The target is an RNA-binding protein from Cytophagales, or possibly one domain of it: MLKSFNIEQKFNETNLINSWERVMGLAIAKRTTKIYIKDKKLYVHLSSAPLRHELNMSKNKILVLLAKEFGQPIVNEVILL

The starting binder is a nanobody: QVQLQESGGGVVGPGGSLRLACAFSGRGFRIKLVAWFRQTPGEERDFVAAILMANGETSYGDFVEGRFTITRDNAKNTVNLQMNFLKPEDTADYYCAALIKPPGEPPRYYWGQGTQVTVSS

Structure prediction before any mutation:
């Protein structure tokens, strides 16, 4: 295999938490009760059902925003709970 | 099986233009998004541009400053990156990546092999 991105890149959950408000904005960050990565999926627990519904319609946009923030794709899916 | 092949890299003077293409081959897949990244040896990777395949929405890295345009061509099964007003700092290996959901499998990223862009004075 020629040059490729290393998708096994170690990623600190603290870095994700610190970036979440910057990437998604304060309104979403204030309603986020838990956030973590497992098996290339980003799990986001939200305290607002209307927000959860809205974000479910924008999952691929969230993936792009995260890839832009970190300079590489860090997850393949977003799970909203 | 899905394969990605970049093309269009090369050597150009400052202020010049290049058009990169990411061609997809294979059947039975759905592309959710395509993104371009670049990497200079010894430096961190940069996000260049992305396009959402469902609605055509685009995003660009801040350093792009309106100089690049990502487009899709569904007839040719390609995603293109038009790069204008190139600067020496744009010199890098450019990679396309696609988030693809194969039938019956979770989405994952597929990567091309990269294409070198060199901007020299």
């Amino acid at each position: 295999m020629l040059k490729s991105f290393n998708i096994e890149q170690k990623f600190n959950e603290t870095n994700l938490i610190n970036s979440w408000e910057r990437v998604m904005g304060l309104a979403i960050a204030k309603r986020t009760t838990k956030i973590y990565i497992k098996d290339k999926k980003l799990y986001v627990h939200l305290s607002s059902a209307p927000l959860r519904h809205e974000l479910n319609m924008s999952k691929n946009k969230i993936l792009v925003l995260l890839a832009k923030e970190f300079g590489q794709p860090i997850v393949n899916e977003v799970i909203l709970l | 099986q899905v394969q990605l092949q970049e093309s269009g890299g090369g050597v150009v003077g400052p202020g010049g233009s290049l058009r990169l293409a990411c061609a997809f081959s294979g059947r039975g897949f759905r592309i959710k998004l395509v993104a371009w990244f670049r990497q200079t040896p010894g430096e961190e990777r940069d996000f260049v541009a992305a396009i959402l395949m469902a609605n055509g929405e685009t995003s660009y890295g801040d350093f792009v400053e309106g100089r690049f345009t990502i487009t899709r061509d569904n007839a040719k099964n390609t995603v293109n990156l038009q790069m204008n007003f190139l600067k020496p700092e744009d010199t890098a290996d450019y990679y396309c990546a696609a988030l693809i959901k194969p039938p019956g499998e979770p989405p994952r990223y597929y990567w091309g092999q990269g294409t070198q862009v060199t901007v020299s004075s």

The site runs from a target helix (Asn60 to Lys68) through a loop (Gly71 to Asn76) to Glu77 on a strand. The binder meets the helix with CDR1 and CDR2 and the far end of the site with CDR3, while framework residues touch both helix and loop. Numbering is sequential along each chain, not by an antibody scheme.

All structures and binding effects here come from computation, not experiment. Each mutant is made from the best design so far, the working design, and compared with it.

Problem: Will the target be bound less tightly after changing the binder's Leu33 to Ser in CDR1 and Leu99 to Val in CDR3?

Solution: Yes, far less tightly, by prediction. The two leucines rest against the target's Val64 and Asn76, respectively. The mutant has no reliable pose, so we can only suspect that shorter side chains leave gaps. Both leucines stay.

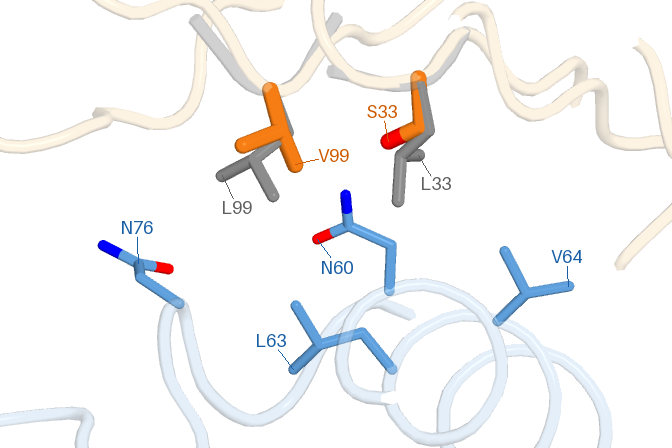
Leu33 to Ser and Leu99 to Val, overlaid on the earlier pose near target Val64 and Asn76, with old side chains gray, new ones orange and target residues blue. Dashes in these pictures mark polar contacts in a single prediction; the text follows the consensus of the predictions, so the two can differ.

Problem: Does changing Lys32 to Asn in CDR1 and Leu52 to Ile in CDR2 improve binding?

Solution: Yes, in the model, and this becomes the working design. Asn32 grazes the target's Asn60 as lysine did, and Ile52 keeps leucine's contacts with Asn60 and Lys61. The binder's Phe47 loses touch with Val64. These contacts do not explain the gain.

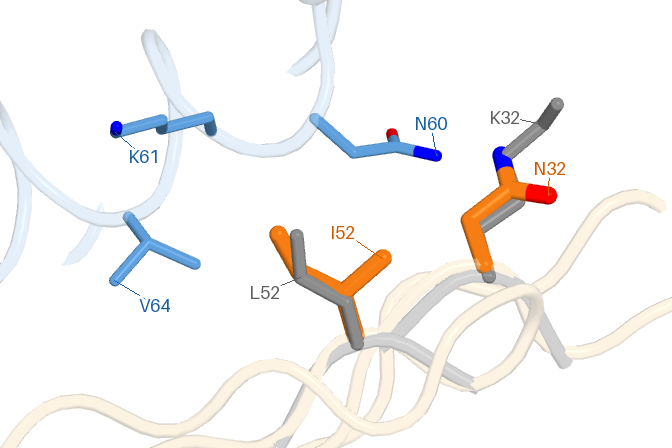
Lys32 to Asn and Leu52 to Ile beside target Asn60, Lys61 and Val64.

Problem: Is changing Asn32 to Gln and Leu33 to Phe harmful or helpful to the complex?

Solution: Neither; it is predicted to be roughly neutral, and we keep neither mutation. The longer Gln32 hydrogen-bonds to the target's Asn60, while position 33 trades Asn60 for Leu63 and retains Val64. The binder's Tyr109 gains a hydrogen bond to the backbone of Val75, but Phe47 leaves Ala67. Gains and losses may cancel.

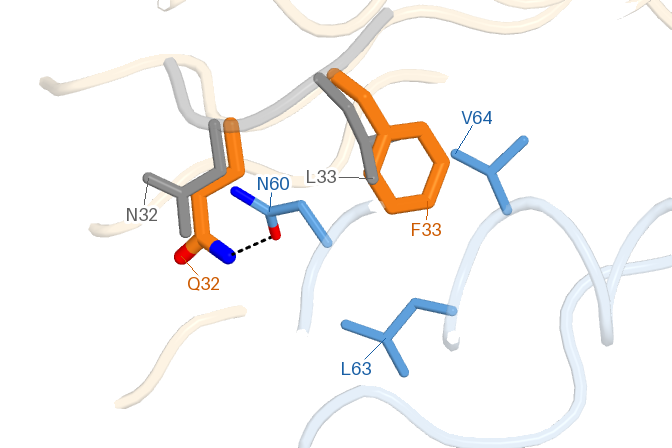
Asn32 to Gln and Leu33 to Phe beside target Asn60, Leu63 and Val64.

Problem: Could you advise whether changing Leu33 to Val and Ser59 to Gly, in CDR2, weakens or strengthens the grip?

Solution: It greatly weakens the predicted grip, so both are dropped. Val33 still meets the target's Asn60 and Val64, but Gly59 loses serine's faint touch on Val64, and Tyr109 leaves Asn76. Valine may fill the space less well, or glycine may loosen CDR2.

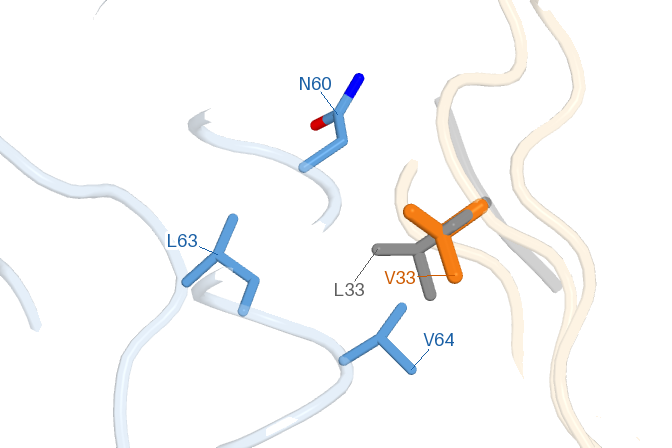
Leu33 to Val beside target Asn60, Leu63 and Val64.

Problem: What does changing Leu99 to Asn and Tyr109 to Trp, both in CDR3, do to affinity?

Solution: It raises computed affinity, giving a new working design. Where leucine merely lay against the target's Asn76, Asn99 hydrogen-bonds to its backbone. Trp109 keeps tyrosine's contacts with Pro73 and Asn76 and adds a hydrogen bond to the backbone of Val75. Elsewhere, Leu33 reaches Leu63, and Asn32 and Phe37 settle against the helix, though Glu57 packs less against Lys61. Exposed backbone plausibly welcomes polar partners, but we cannot divide the credit between the mutations.

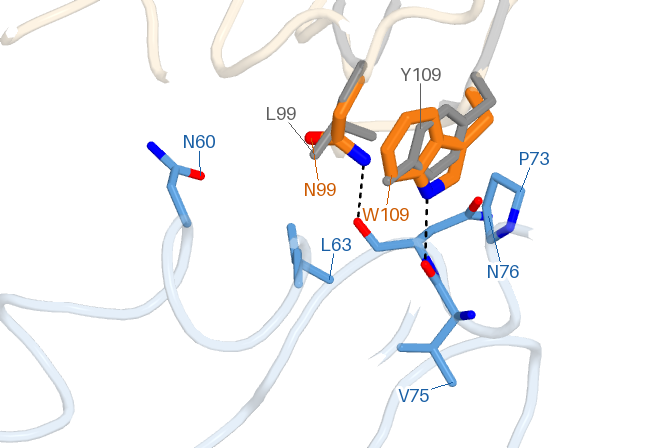
Leu99 to Asn and Tyr109 to Trp beside target Pro73, Val75 and Asn76.

Problem: Will the target be bound less tightly after changing Leu33 to Tyr and Arg108 to Ser, in CDR3?

Solution: Yes, the prediction is much weaker binding, and neither is kept. Tyr33 retains the target's Leu63 and Val64 but loses Asn60, and Ser108 only brushes Asn76, where arginine lay against it. Framework Phe37 and Phe47 both leave Ala67, as though the larger ring were propping the binder off the helix.

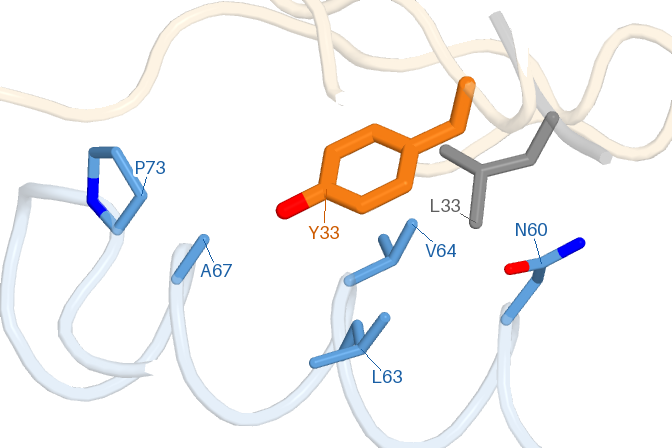
Leu33 to Tyr beside target Asn60, Leu63, Val64 and Ala67.

Problem: Does changing Glu57 to Asp, in CDR2, and Arg108 to Ser improve binding?

Solution: No, it is roughly neutral in the model, and the working design stands. The shorter Asp57 loses the salt bridge to the target's Lys61, and Ser108 again only brushes Asn76. Neither contact seems essential, which makes Tyr33 the likelier cause of the previous loss.

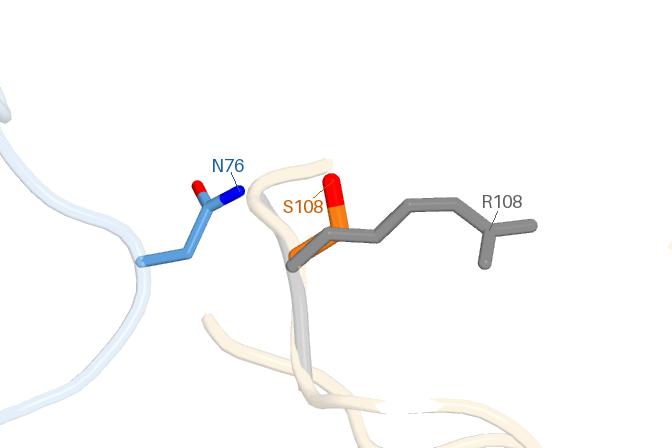
Arg108 to Ser beside target Asn76.

Problem: Is changing Leu33 to Trp and Ile52 to Phe harmful or helpful?

Solution: Very harmful, by prediction, so both are discarded. The original side chains together cover the target's Asn60, Lys61, Leu63 and Val64. Two large rings may crowd that stretch, but there is no dependable pose to inspect.

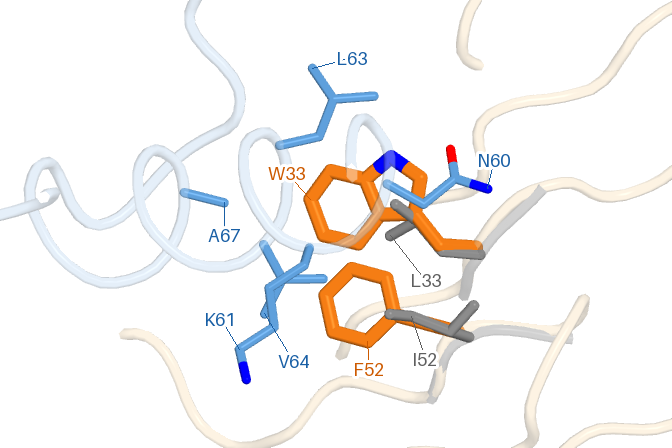
Leu33 to Trp and Ile52 to Phe, overlaid on the earlier pose near target Asn60, Lys61, Leu63 and Val64.

Problem: Would changing Ser59 to Asn and Pro107 to Ile, in CDR3, weaken or strengthen the grip?

Solution: Neither; the modelled grip is essentially unchanged, and we pass on both. Serine only skims the target's Val64 and Lys68, whereas Asn59 presses on the first and hydrogen-bonds to the second. Ile107 meets Glu77 as proline did. An added hydrogen bond need not pay, perhaps because it replaces bonds to water.

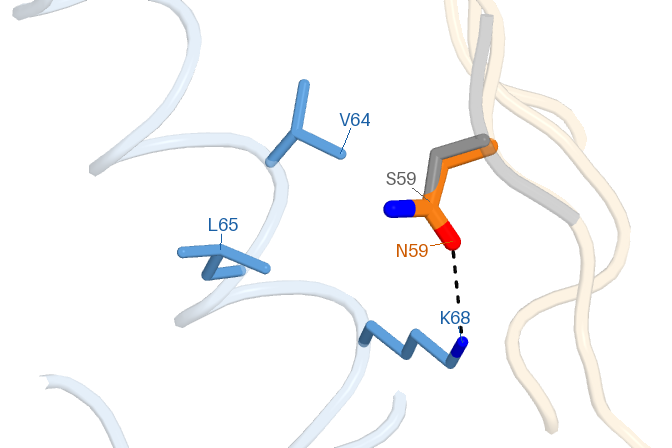
Ser59 to Asn beside target Val64, Leu65 and Lys68.

Problem: What does changing Leu33 to Trp and Asn99 to Asp do to affinity?

Solution: It sharply reduces predicted affinity, and neither is retained. Trp33 extends to the target's Ala67, while Phe37 and Phe47 lose that residue, suggesting displacement. Asp99 loses the hydrogen bond to the backbone of Asn76; unlike asparagine, its charged side chain has no hydrogen to donate. Either mutation could be responsible.

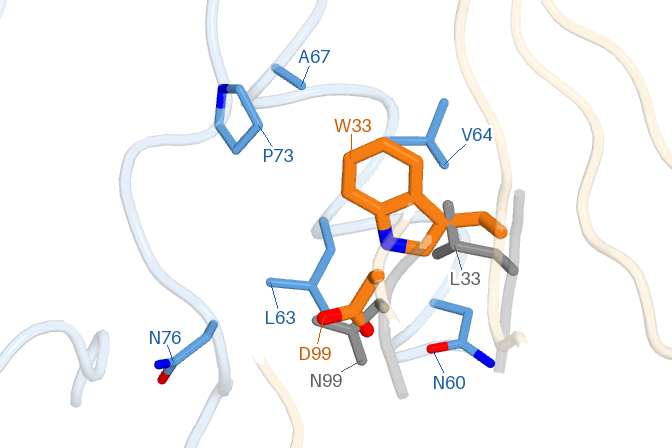
Leu33 to Trp and Asn99 to Asp beside target Leu63, Val64, Ala67 and Asn76.

Problem: Will the target be bound less tightly after changing Phe29 to Tyr, in CDR1, and Ile52 back to Leu?

Solution: No, about equally tightly in the model, so the working design stays. Neither ring at 29 makes lasting contact, and Leu52 covers the target's Asn60 and Lys61 as isoleucine does. Position 52 apparently accepts either isomer.

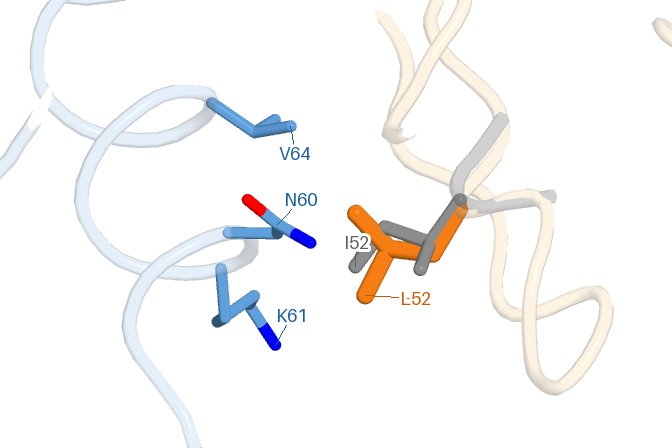
Ile52 to Leu beside target Asn60, Lys61 and Val64.

Problem: Does changing Asn32 to Leu and Arg108 to Gln improve binding?

Solution: No, predicted binding is about the same, and neither goes forward. Position 32 slips to a light touch on the target's Asn60, as does 108 on Asn76. These contacts seem to contribute little.

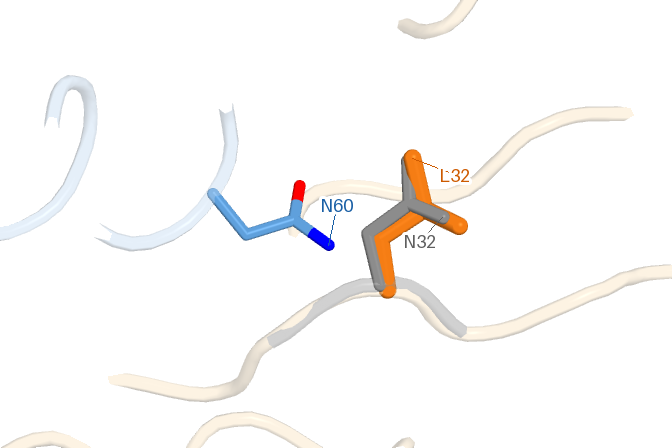
Asn32 to Leu beside target Asn60.

Problem: Is changing Leu33 to Gly and Trp109 to Phe harmful or helpful?

Solution: It is computed to be very harmful, and both are dropped. No trustworthy pose emerges. Glycine removes the side chain facing the target's Leu63 and Val64, and a phenylalanine side chain cannot hydrogen-bond to Val75, so both ends of the interface may suffer.

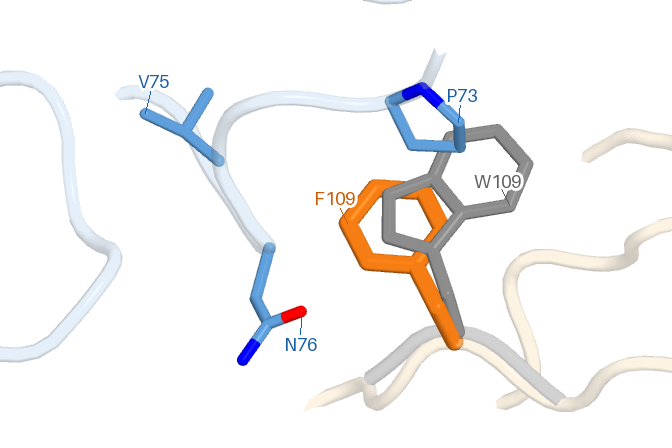
Trp109 to Phe, overlaid on the earlier pose near target Pro73, Val75 and Asn76.

Problem: Can you tell me whether changing Ser59 to Ile and Trp109 to Leu weakens or strengthens the grip?

Solution: It weakens the predicted grip, so we keep neither. Ile59 makes fuller contact with the target's Val64, but Leu109 holds only Pro73, giving up Asn76 and the hydrogen bond to Val75. That loss is the likelier cause.

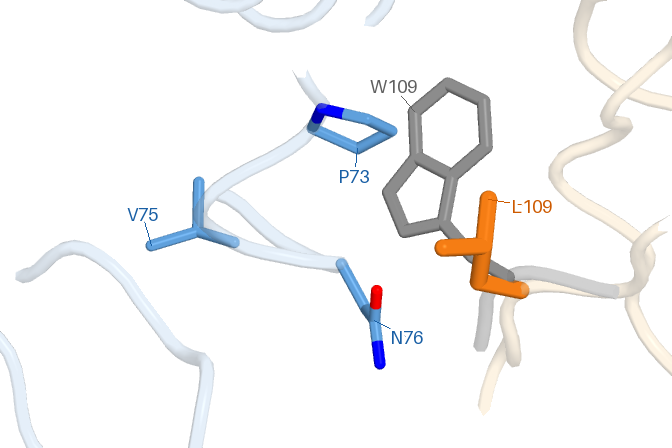
Trp109 to Leu beside target Pro73, Val75 and Asn76.

Problem: What does changing Leu33 to Phe and Trp109 back to Tyr do to affinity?

Solution: It reduces modelled affinity, and the working design stands. Both new residues keep their predecessors' partners, including the hydrogen bond to the target's Val75. However, Phe37 and Phe47 again leave Ala67. A ring at 33 may disturb the framework's seating, although Phe33 was tolerated alongside Gln32, so the smaller ring at 109 may also matter.

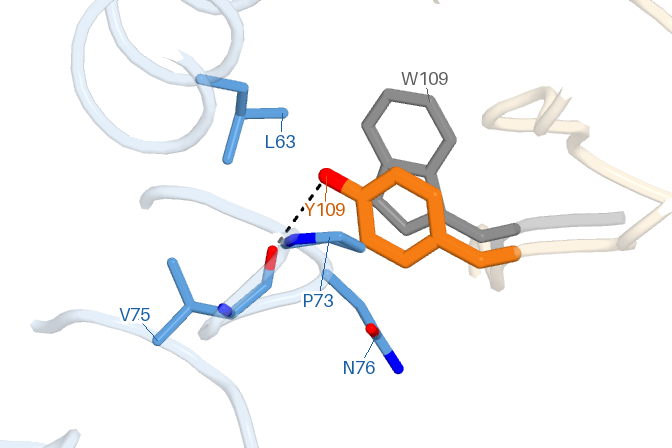
Trp109 to Tyr beside target Pro73, Val75 and Asn76.

Problem: Will the target be bound less tightly after changing Asn99 to Ala and Trp109 to Leu?

Solution: Yes, far less tightly, by prediction, and neither is kept. No convincing pose is found. Neither new side chain can hydrogen-bond to the target's backbone at Val75 or Asn76, which probably leaves CDR3 poorly anchored.

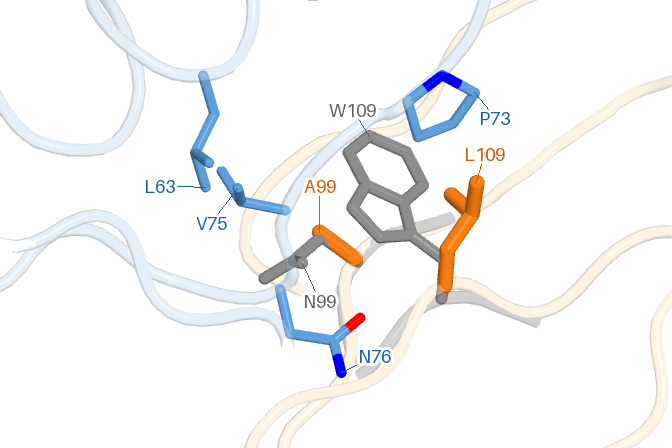
Asn99 to Ala and Trp109 to Leu, overlaid on the earlier pose near target Pro73, Val75 and Asn76.

The best design overall carries Lys32 to Asn, Leu52 to Ile, Leu99 to Asn and Tyr109 to Trp. It has a confidently modelled interface and is predicted to bind far better than the start: QVQLQESGGGVVGPGGSLRLACAFSGRGFRINLVAWFRQTPGEERDFVAAIIMANGETSYGDFVEGRFTITRDNAKNTVNLQMNFLKPEDTADYYCAANIKPPGEPPRWYWGQGTQVTVSS

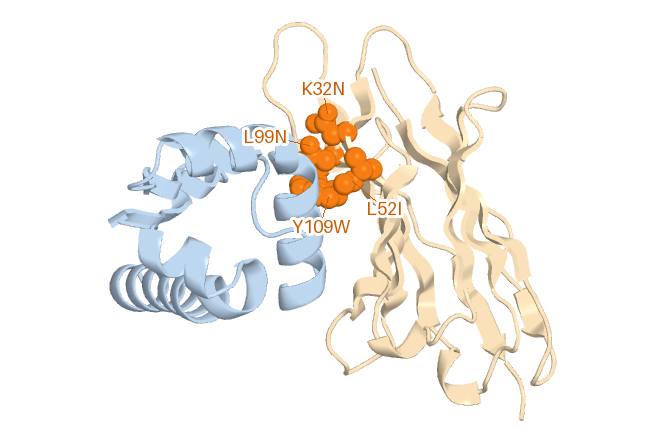
The final complex, with the target pale blue, the binder pale orange and side chains that differ from the start as orange spheres.

What, then, does this target want? Mutations came in pairs, so each preference is an inference. Against the target's Leu63 and Val64, the predictions favor a medium-sized hydrophobic residue, leucine, at binder position 33. Every mutant with something smaller there, or with Tyr or Trp, fared far worse, and Phe was at best neutral. Along the target's Pro73 to Asn76, they favor residues that can hydrogen-bond to backbone: neutral Asn at 99 and a broad ring with a donor, Trp, at 109.

The predictions also favor Ile or Leu at 52 and leaving room for the binder's Phe37 and Phe47 against Ala67. Binder positions 29, 32, 57, 107 and 108 appear more forgiving. Avoid crowding or hollowing out the contact with the helix, and avoid removing CDR3's hydrogen bonds to the target's loop.